# Side-chain swaps in a nanobody against an HTH domain-containing protein

The starting design is a 118-residue nanobody modelled against an HTH domain-containing protein from Salinibaculum. All structures and binding effects described here are predicted by computation, and none is measured.

Target: MSETQTKMAETELEGESEAVRMVLWTRRPVCGPRTDVIDRLSSMRADGTIGSFTVETWPDEVAISEHTEHARVVEVYKEYLLWAEEHNLSITPPFERRTATSLVGGTEDVLTVPIMCLAVYDNGLSGVYPCTSEHRTWSVTDYLDAYERAGGRPATAENEVESPVYES

Starting nanobody: QVQLVESGGGLVQPGGSLRLSCVDSRSNFGNYVRNWYRQAPGKERELVAALAGVGIPAYADSVKGRFTISRDNAKNTVYLQMRDLKPEDTAVYYCNLRLLRTVRRGPWGQGTQVTVSS

The two are predicted to dock like this:
């Protein structure tokens, strides 16, 4: 019998943890469908279909020009953006940019983050969800459904047969 | 009609530097991801650097710390500053645009050759 993991949010487990690792980003408060996703990840970890996962929280939006308060969120976005660009995918939405007016009349750029975002690591970053290919949008739950059905990392957006069309 | 013109390539010794430029005649820079790609002989085109509409640069691991992507909105120009060049950086370098909200790319330019040779 597998034990229910009660403390999975920020802990990586040894052993199979380096096979596939997932990071779930979510806004606060964590409730409803996001709790369901966390329960699914816990079950997948317990039965060994993933090695580990963590749950991270982020605010609804972060100022891009601020130095240290949200530097980690900005760095994570850069990592996910590069992955998406490499695979001809878009993560905009769910990440959005807007320009806001500050108290002293200047402007600042603000990054709006998704309610929920799943990053998948298998020898480096191998997936970010939600994402959009030329043919469809993949939600977090779409990916997890495919992962569970395959019993491991499935063919997904980066492996679609019909790649985006390049103009030359 | 989009016209991307890459320039600034050349022959350079290992350890040298070059700055590539990409001029885009469009006026709305905020709606695009500006990318630099390279293609070495016999290899697939690979992403080197990206500058998204949120203004944050991202780099492939092979060039991180050596290459810098930047933008001059007044000149409608995107730059790739390359430092500490290595023979493995030898390639034709391409600038390309992608709309932030779609996966479609603009047309490829003719590129600019960078050759790193002793």
């Amino acid at each position: 019998m597998s034990e229910t993991q009660t403390k999975m949010a920020e802990t990586e487990l040894e052993g199979e943890s380096e096979a596939v690792r997932m990071v779930l980003w979510t806004r606060r408060p964590v409730c409803g469908p996001r709790t369901d996703v966390i329960d699914r990840l816990s079950s997948m970890r317990a039965d060994g279909t993933i090695g580990s996962f963590t749950v991270e929280t982020w605010p609804d939006e972060v100022a891009i020009s601020e130095h240290t308060e949200h530097a980690r969120v900005v760095e994570v976005y850069k990592e996910y953006l590069l992955w998406a660009e490499e695979h001809n995918l878009s993560i905009t939405p769910p990440f959005e940019r807007r320009t806001a007016t500050s108290l002293v009349g200047g402007t600042e750029d603000v990054l709006t983050v998704p309610i929920m975002c799943l990053a998948v690591y298998d020898n480096g970053l191998s997936g970010v969800y939600p994402c959009t290919s030329e043919h469809r949008t993949w939600s977090v739950t779409d990916y997890l459904d495919a992962y569970e059905r395959a019993g491991g990392r499935p063919a997904t957006a980066e492996n679609e047969v019909e790649s985006p069309v390049y103009e030359s | 009609q989009v016209q991307l013109v890459e320039s600034g390539g050349g022959l350079v010794q290992p350890g040298g530097s070059l700055r590539l430029s990409c001029v885009d005649s469009r006026s709305n820079f905020g709606n695009y991801v500006r990318n630099w790609y390279r293609q070495a002989p016999g290899k697939e085109r690979e992403l080197v650097a990206a500058l998204a509409g949120v203004g944050i640069p991202a780099y492939a691991d092979s060039v991180k710390g050596r290459f810098t992507i930047s933008r001059d909105n007044a000149k409608n120009t995107v730059y790739l500053q390359m430092r500490d060049l290595k023979p493995e950086d030898t390639a034709v370098y391409y600038c390309n645009l992608r709309l932030l909200r779609t996966v479609r790319r603009g047309p490829w330019g003719q590129g600019t050759q960078v050759t790193v040779s002793s």

Numbering runs sequentially along each chain, without an antibody scheme. The nanobody sits across a target helix, surrounding its E85 with binder V33, N35, L47, R98 and R105. On one side, CDR2 rests against target I64, K78, L81, L82 and R97. On the other, CDR3 follows the target loop from N88 to T92 and reaches E96, S133 and E134. Each mutant carries swaps in the binder and is compared with the current lead, initially this design.

## V to Q at position 54, I to Q at position 56

By the model, this mutant is far less likely to bind. Both original CDR2 side chains rest on target I64, with V54 also touching target R97 and I56 target K78. The mutant has no reliable pose, so it is only an inference that two polar amides suit this partly hydrophobic patch poorly.

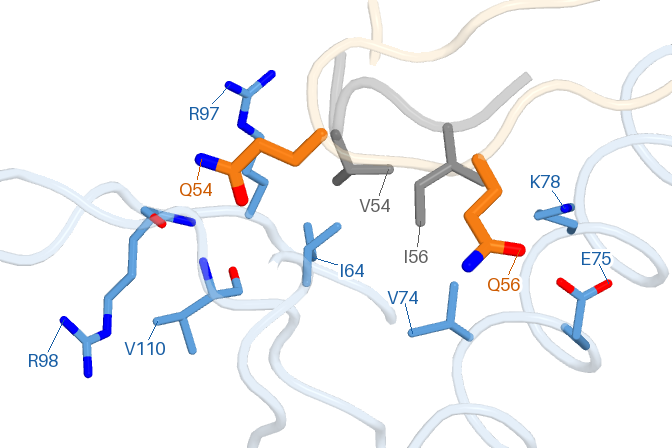
The glutamines at 54 and 56 are overlaid on the earlier pose near target I64, K78 and R97, with old side chains gray, new ones orange and target residues blue. These views use one predicted model apiece and draw its polar contacts as dashes; a bond that most other predictions lack is treated as absent in the text.

## L to T at position 100, R to L at position 105

The score rates this pair far inferior, and no dependable pose emerges. In CDR3, L100 contacts target S90 and T92, while R105 hydrogen bonds to target N88 and the backbone of E85. A leucine side chain cannot supply those bonds, which may explain the loss.

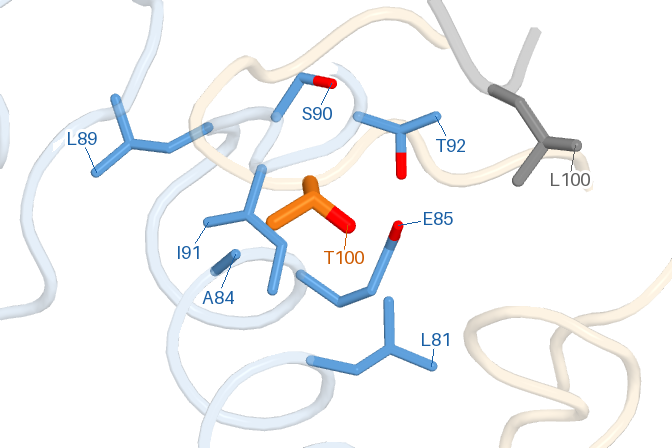
L to T at position 100 is overlaid on the earlier pose beside target S90 and T92.

## G to T at position 55, L to I at position 100

This mutant is superior by the score and becomes the current lead. Where G55 only grazes target R97, T55 packs against target D109 and hydrogen bonds to it, a natural role for a hydroxyl beside a carboxylate. I100 keeps leucine's backbone bond to target S90 and packing on T92. The new bond plausibly helps, although binder A52 and V54 lose some packing.

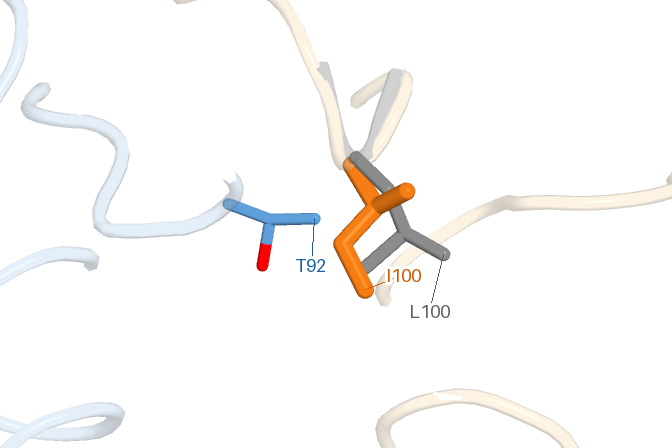
L to I at position 100 is shown beside target T92.

## G to D at position 30, V to D at position 54

The model finds binding more likely, and both swaps pass into the current lead. In CDR1, G30 has no lasting contact, whereas D30 forms a salt bridge with target R97. D54 replaces a marginal contact with target D109 by placing like charges close together. The bridge may outweigh that repulsion.

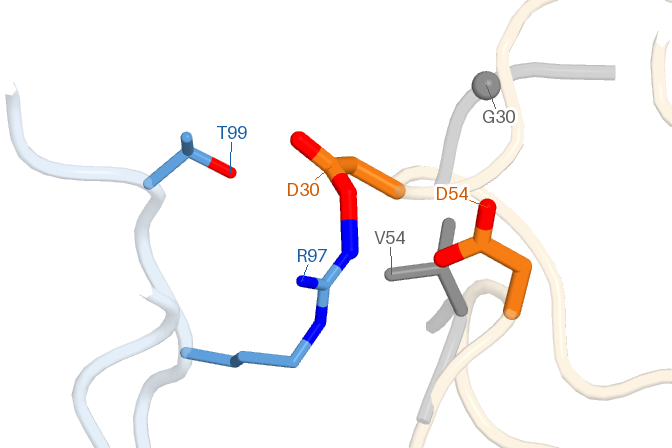
The aspartates at 30 and 54 appear near target R97 and T99, with the old binder overlaid on the new pose.

## A to Q at position 52, A to W at position 58

Binding becomes much less likely by the model, which cannot place this mutant with confidence. In CDR2, A52 skims target Y77, L81 and R97, and A58 lies against target K78 and L82. Larger side chains may crowd the helix at either site.

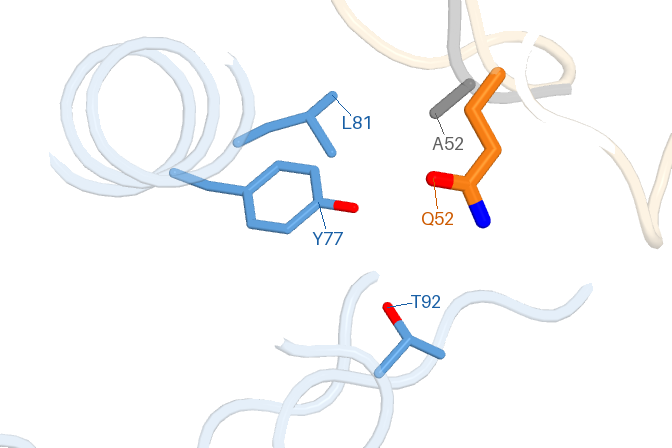
A to Q at position 52 is overlaid on the earlier pose near target Y77, L81 and T92.

## I to V at position 56, R to N at position 101

By the score, the result is far inferior. The shorter V56 retains target I64, Y77 and K78 but loses R97. In CDR3, R101 packs on target T92 and forms a salt bridge with E96, whereas N101 merely brushes that loop. Binder R98 also stops packing on target E85. These losses may add up.

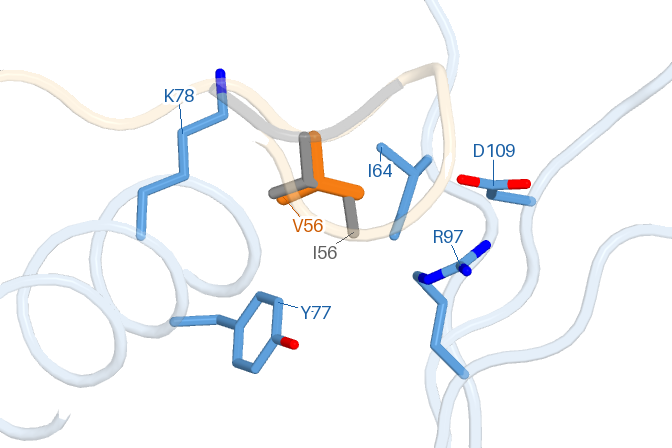
I to V at position 56 is shown among target I64, Y77, K78 and R97.

## N to H at position 35, R to Y at position 101

This mutant is also far less likely to bind, by the model. H35 preserves asparagine's hydrogen bond to target E85 and adds packing. Y101 trades target T92 and E96 for P93, while binder R104 gains a salt bridge with target E134. This mixed exchange does not explain so large a drop.

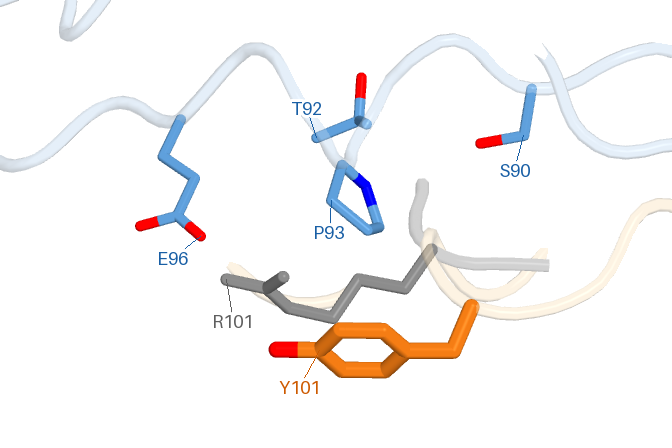
R to Y at position 101 is shown near target T92, P93 and E96.

## I to F at position 56, R to K at position 101

The score places this pair far below the current lead. The ring of F56 reaches target L111 but gives up K78. K101 keeps the positive charge yet loses the bridge to target E96 and scarcely meets T92. Matching charge does not preserve contacts, though either swap could be responsible.

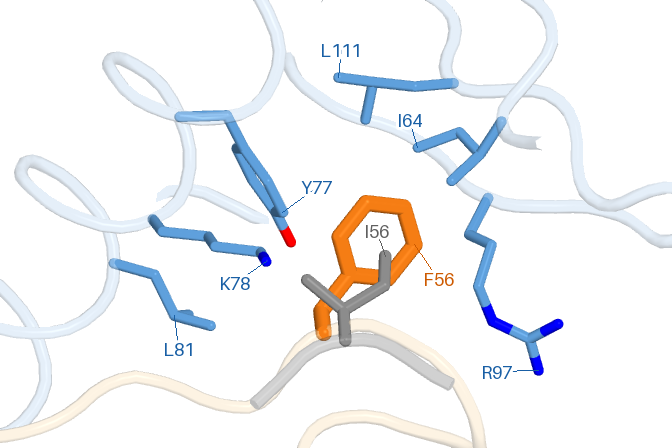
I to F at position 56 is shown among target I64, Y77, R97 and L111.

## P to A at position 57, G to T at position 106

More likely to bind by the model, this mutant becomes the current lead. A57, like the proline, only grazes target K78, and T106 lightly meets target Y166 and E167, where glycine has no stable contact. The gains lie elsewhere: binder R26 forms a salt bridge and Y32 a hydrogen bond with target E167, and V103 packs on target V165. Altered backbone flexibility may help the loops accommodate the target's C-terminal tail.

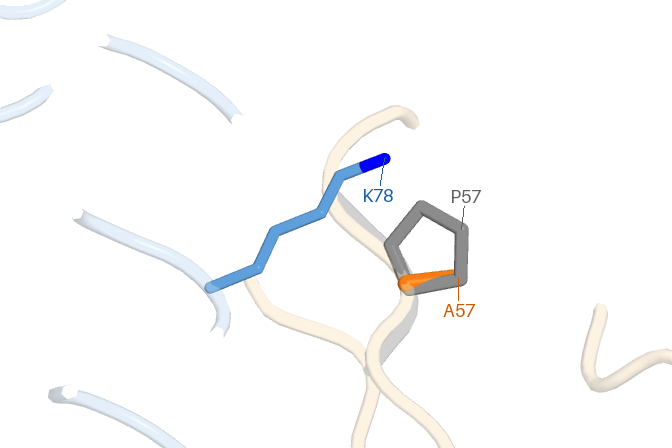
P to A at position 57 is shown beside target K78.

## N to D at position 28, V to T at position 103

The score is essentially unchanged, so the current lead stays. Neither residue at CDR1 position 28 holds the target. T103 keeps target N88 and S133 but releases L89, E134 and V165, suggesting that some of valine's packing is dispensable.

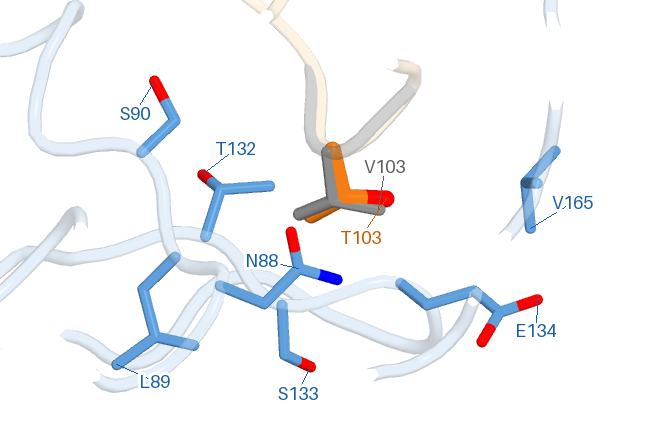
V to T at position 103 is shown among target N88, L89, S133, E134 and V165.

## I to P at position 100, R to G at position 105

The model makes this mutant far less likely to bind. Proline has no backbone NH to donate, and P100 loses both target S90 and T92. G105 loses arginine's hydrogen bond to target N88, its packing on Y166 and its backbone pairing with V165 and E167. Binder R26 and Y32 also release the tail. CDR3 appears to lose two footholds together.

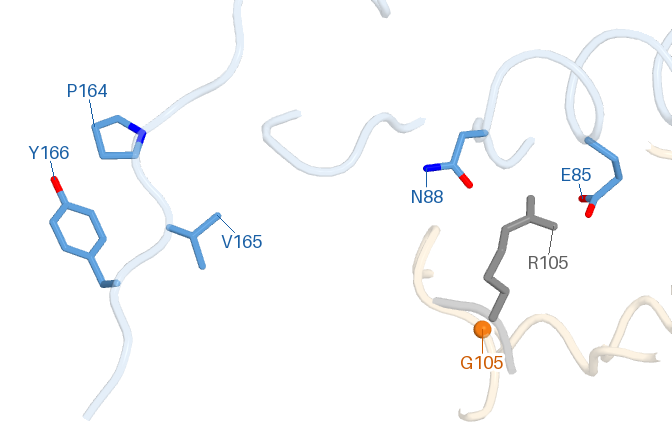
R to G at position 105 is shown near target E85, N88, V165 and Y166.

## V to K at position 33, I to K at position 56

This pair is far inferior by the score and yields no trustworthy pose. V33 in CDR1 packs on target E85, and I56 lies among target I64, Y77, K78 and R97. Lysine might seem to suit the glutamate, but at 56 it would face two positive residues, a possible source of repulsion.

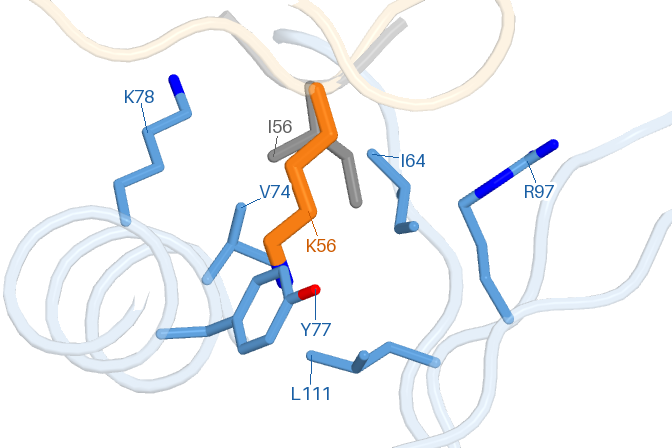
I to K at position 56 is overlaid on the earlier pose among target I64, Y77, K78 and R97.

## I to Y at position 56, I to N at position 100

By the model, binding is about as likely as before, and neither swap is kept. Y56 leaves target I64 and K78, reaches V74 and L111, and hydrogen bonds to the backbone of D109. N100 keeps target T92 but loses the S90 bond, and binder D30 loses its salt bridge. Gains and losses may cancel.

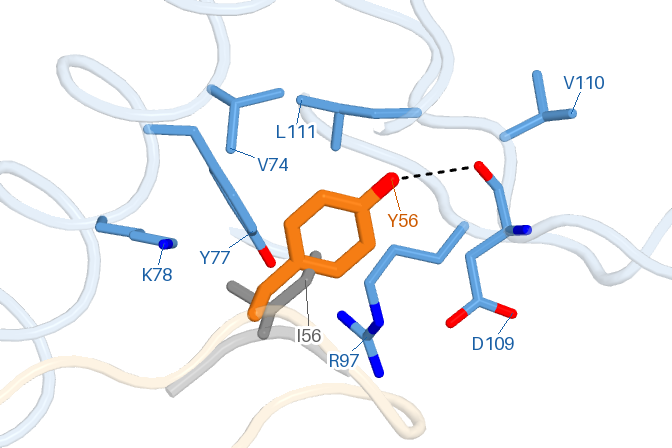
I to Y at position 56 is shown among target V74, Y77, R97, D109 and L111.

## T to G at position 55, L to D at position 99

The mutant is inferior by the score. Restoring glycine removes the hydrogen bond and packing with target D109. In CDR3, L99 packs on target E167, but the like-charged D99 makes no lasting contact, and binder R26 and Y32 lose that glutamate too. New contacts from binder D54 to target Y77 and R97 apparently fail to compensate.

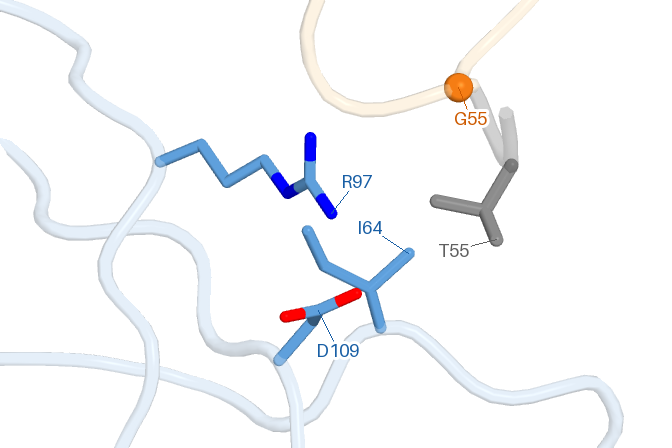
T to G at position 55 is shown near target I64, R97 and D109.

## I to Y at position 56, I to T at position 100

The score is about level, leaving the current lead in place. Y56 again bonds to the backbone of target D109, this time retaining I64. T100 preserves both target S90 and T92. Threonine is therefore tolerated here, which casts suspicion on the leucine at 105 that accompanies it in the earlier mutant.

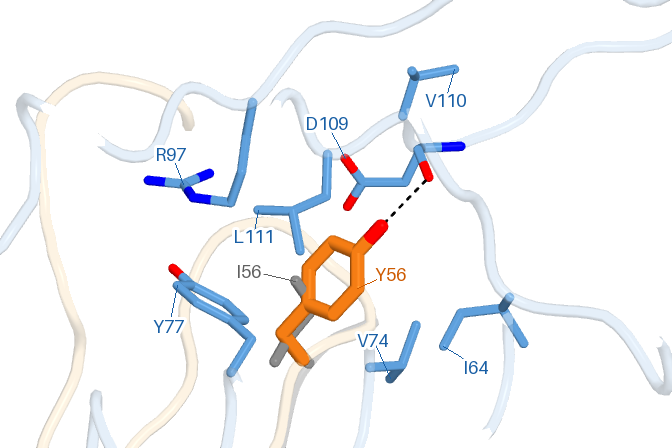
I to Y at position 56 is shown among target I64, V74, Y77, D109 and L111.

## A to D at position 57, V to H at position 103

This mutant is less likely to bind, by the model. D57 turns a glancing contact with target K78 into a salt bridge, and H103 hydrogen bonds to the backbone of target N88 while losing V165. However, binder I56 loses target K78 and R97, and I100 loses its S90 bond. The new contacts may come at their neighbours' expense.

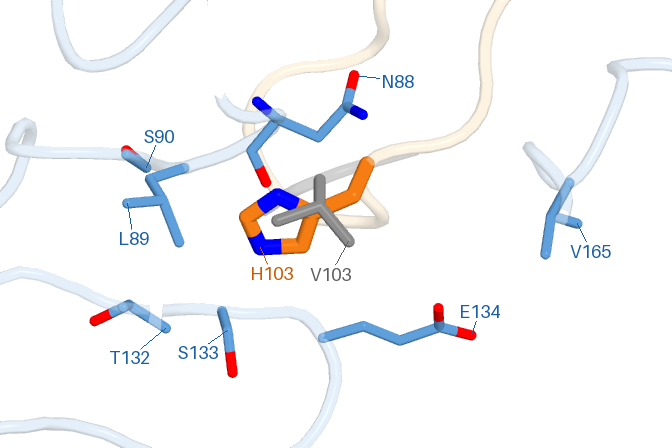
V to H at position 103 is shown among target N88, L89, S90, S133 and E134.

## L to D at position 99, R to E at position 101

The model sees no real change in the likelihood of binding, and the current lead stays. Both acids lose their predecessors' contacts, with target E167 for 99 and T92 and E96 for 101. Binder V33, N35 and Y37 gain contacts around target L81 and E85, perhaps compensating. The E96 bridge appears dispensable, and D99's tolerance here hints that glycine at 55 contributes to the earlier decline.

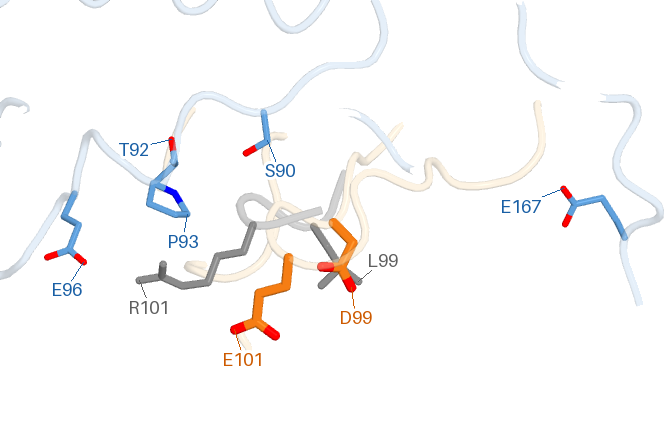
The acids at 99 and 101 are shown near target T92, E96 and E167.

## A to V at position 52, R to M at position 101

Neither superior nor inferior by the score, this mutant is not carried forward. V52 firms up alanine's faint contacts with target L81 and R97. M101 keeps the packing on target T92 without the E96 bridge, so losing that bridge alone is unlikely to explain the earlier large drops.

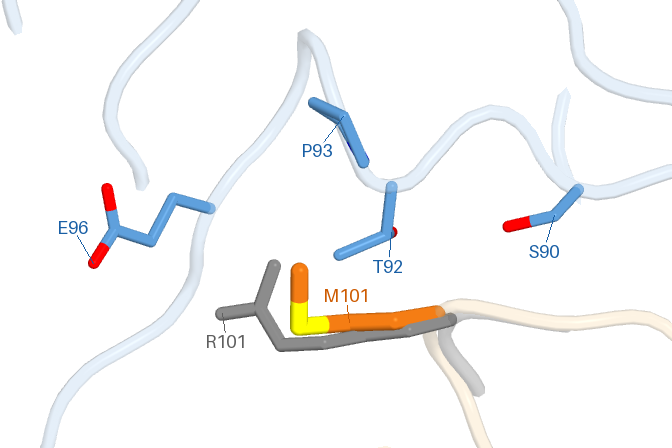
R to M at position 101 is shown near target T92 and E96.

## The final design and what the target favors

The best design carries D30, D54, T55, A57, I100 and T106. It is far superior to the start by the score, and its interface is predicted with confidence.

Final nanobody: QVQLVESGGGLVQPGGSLRLSCVDSRSNFDNYVRNWYRQAPGKERELVAALAGDTIAAYADSVKGRFTISRDNAKNTVYLQMRDLKPEDTAVYYCNLRLIRTVRRTPWGQGTQVTVSS

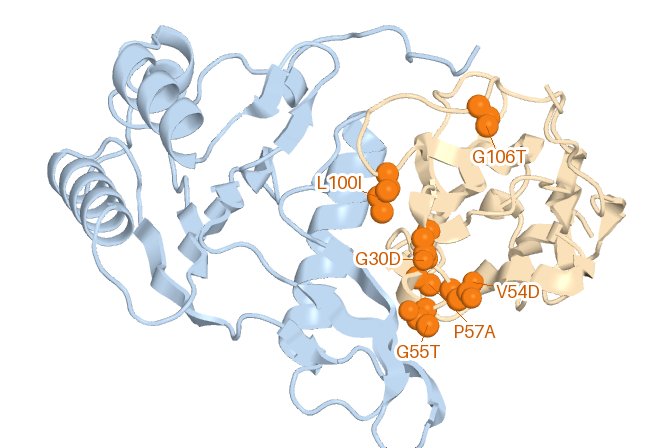
The final complex shows the target in pale blue, the binder in pale orange and the side chains that differ from the start as orange spheres.

Because the swaps come in pairs, individual preferences remain inferences. The predictions favor enclosing target E85 with nonpolar binder V33 and L47, a hydrogen-bonding N35 and a positive R98. Beside this core, they favor an acid at binder 30 for target R97, threonine at 55 for target D109, isoleucine or tyrosine at 56, and small residues at 52 and 58.

In CDR3, they favor a residue at 100 that packs on target T92, and arginine at 105 to link target N88 with the tail, which binder R26, Y32, R104 and W108 also hold. Position 101 tolerates glutamate or methionine in the pairs tested, though not its pairings as asparagine, tyrosine or lysine. The predictions argue against glutamine or lysine at 56, bulk at 52 and 58 together, proline at 100, removal of R105, and new salt bridges that cost neighbouring contacts.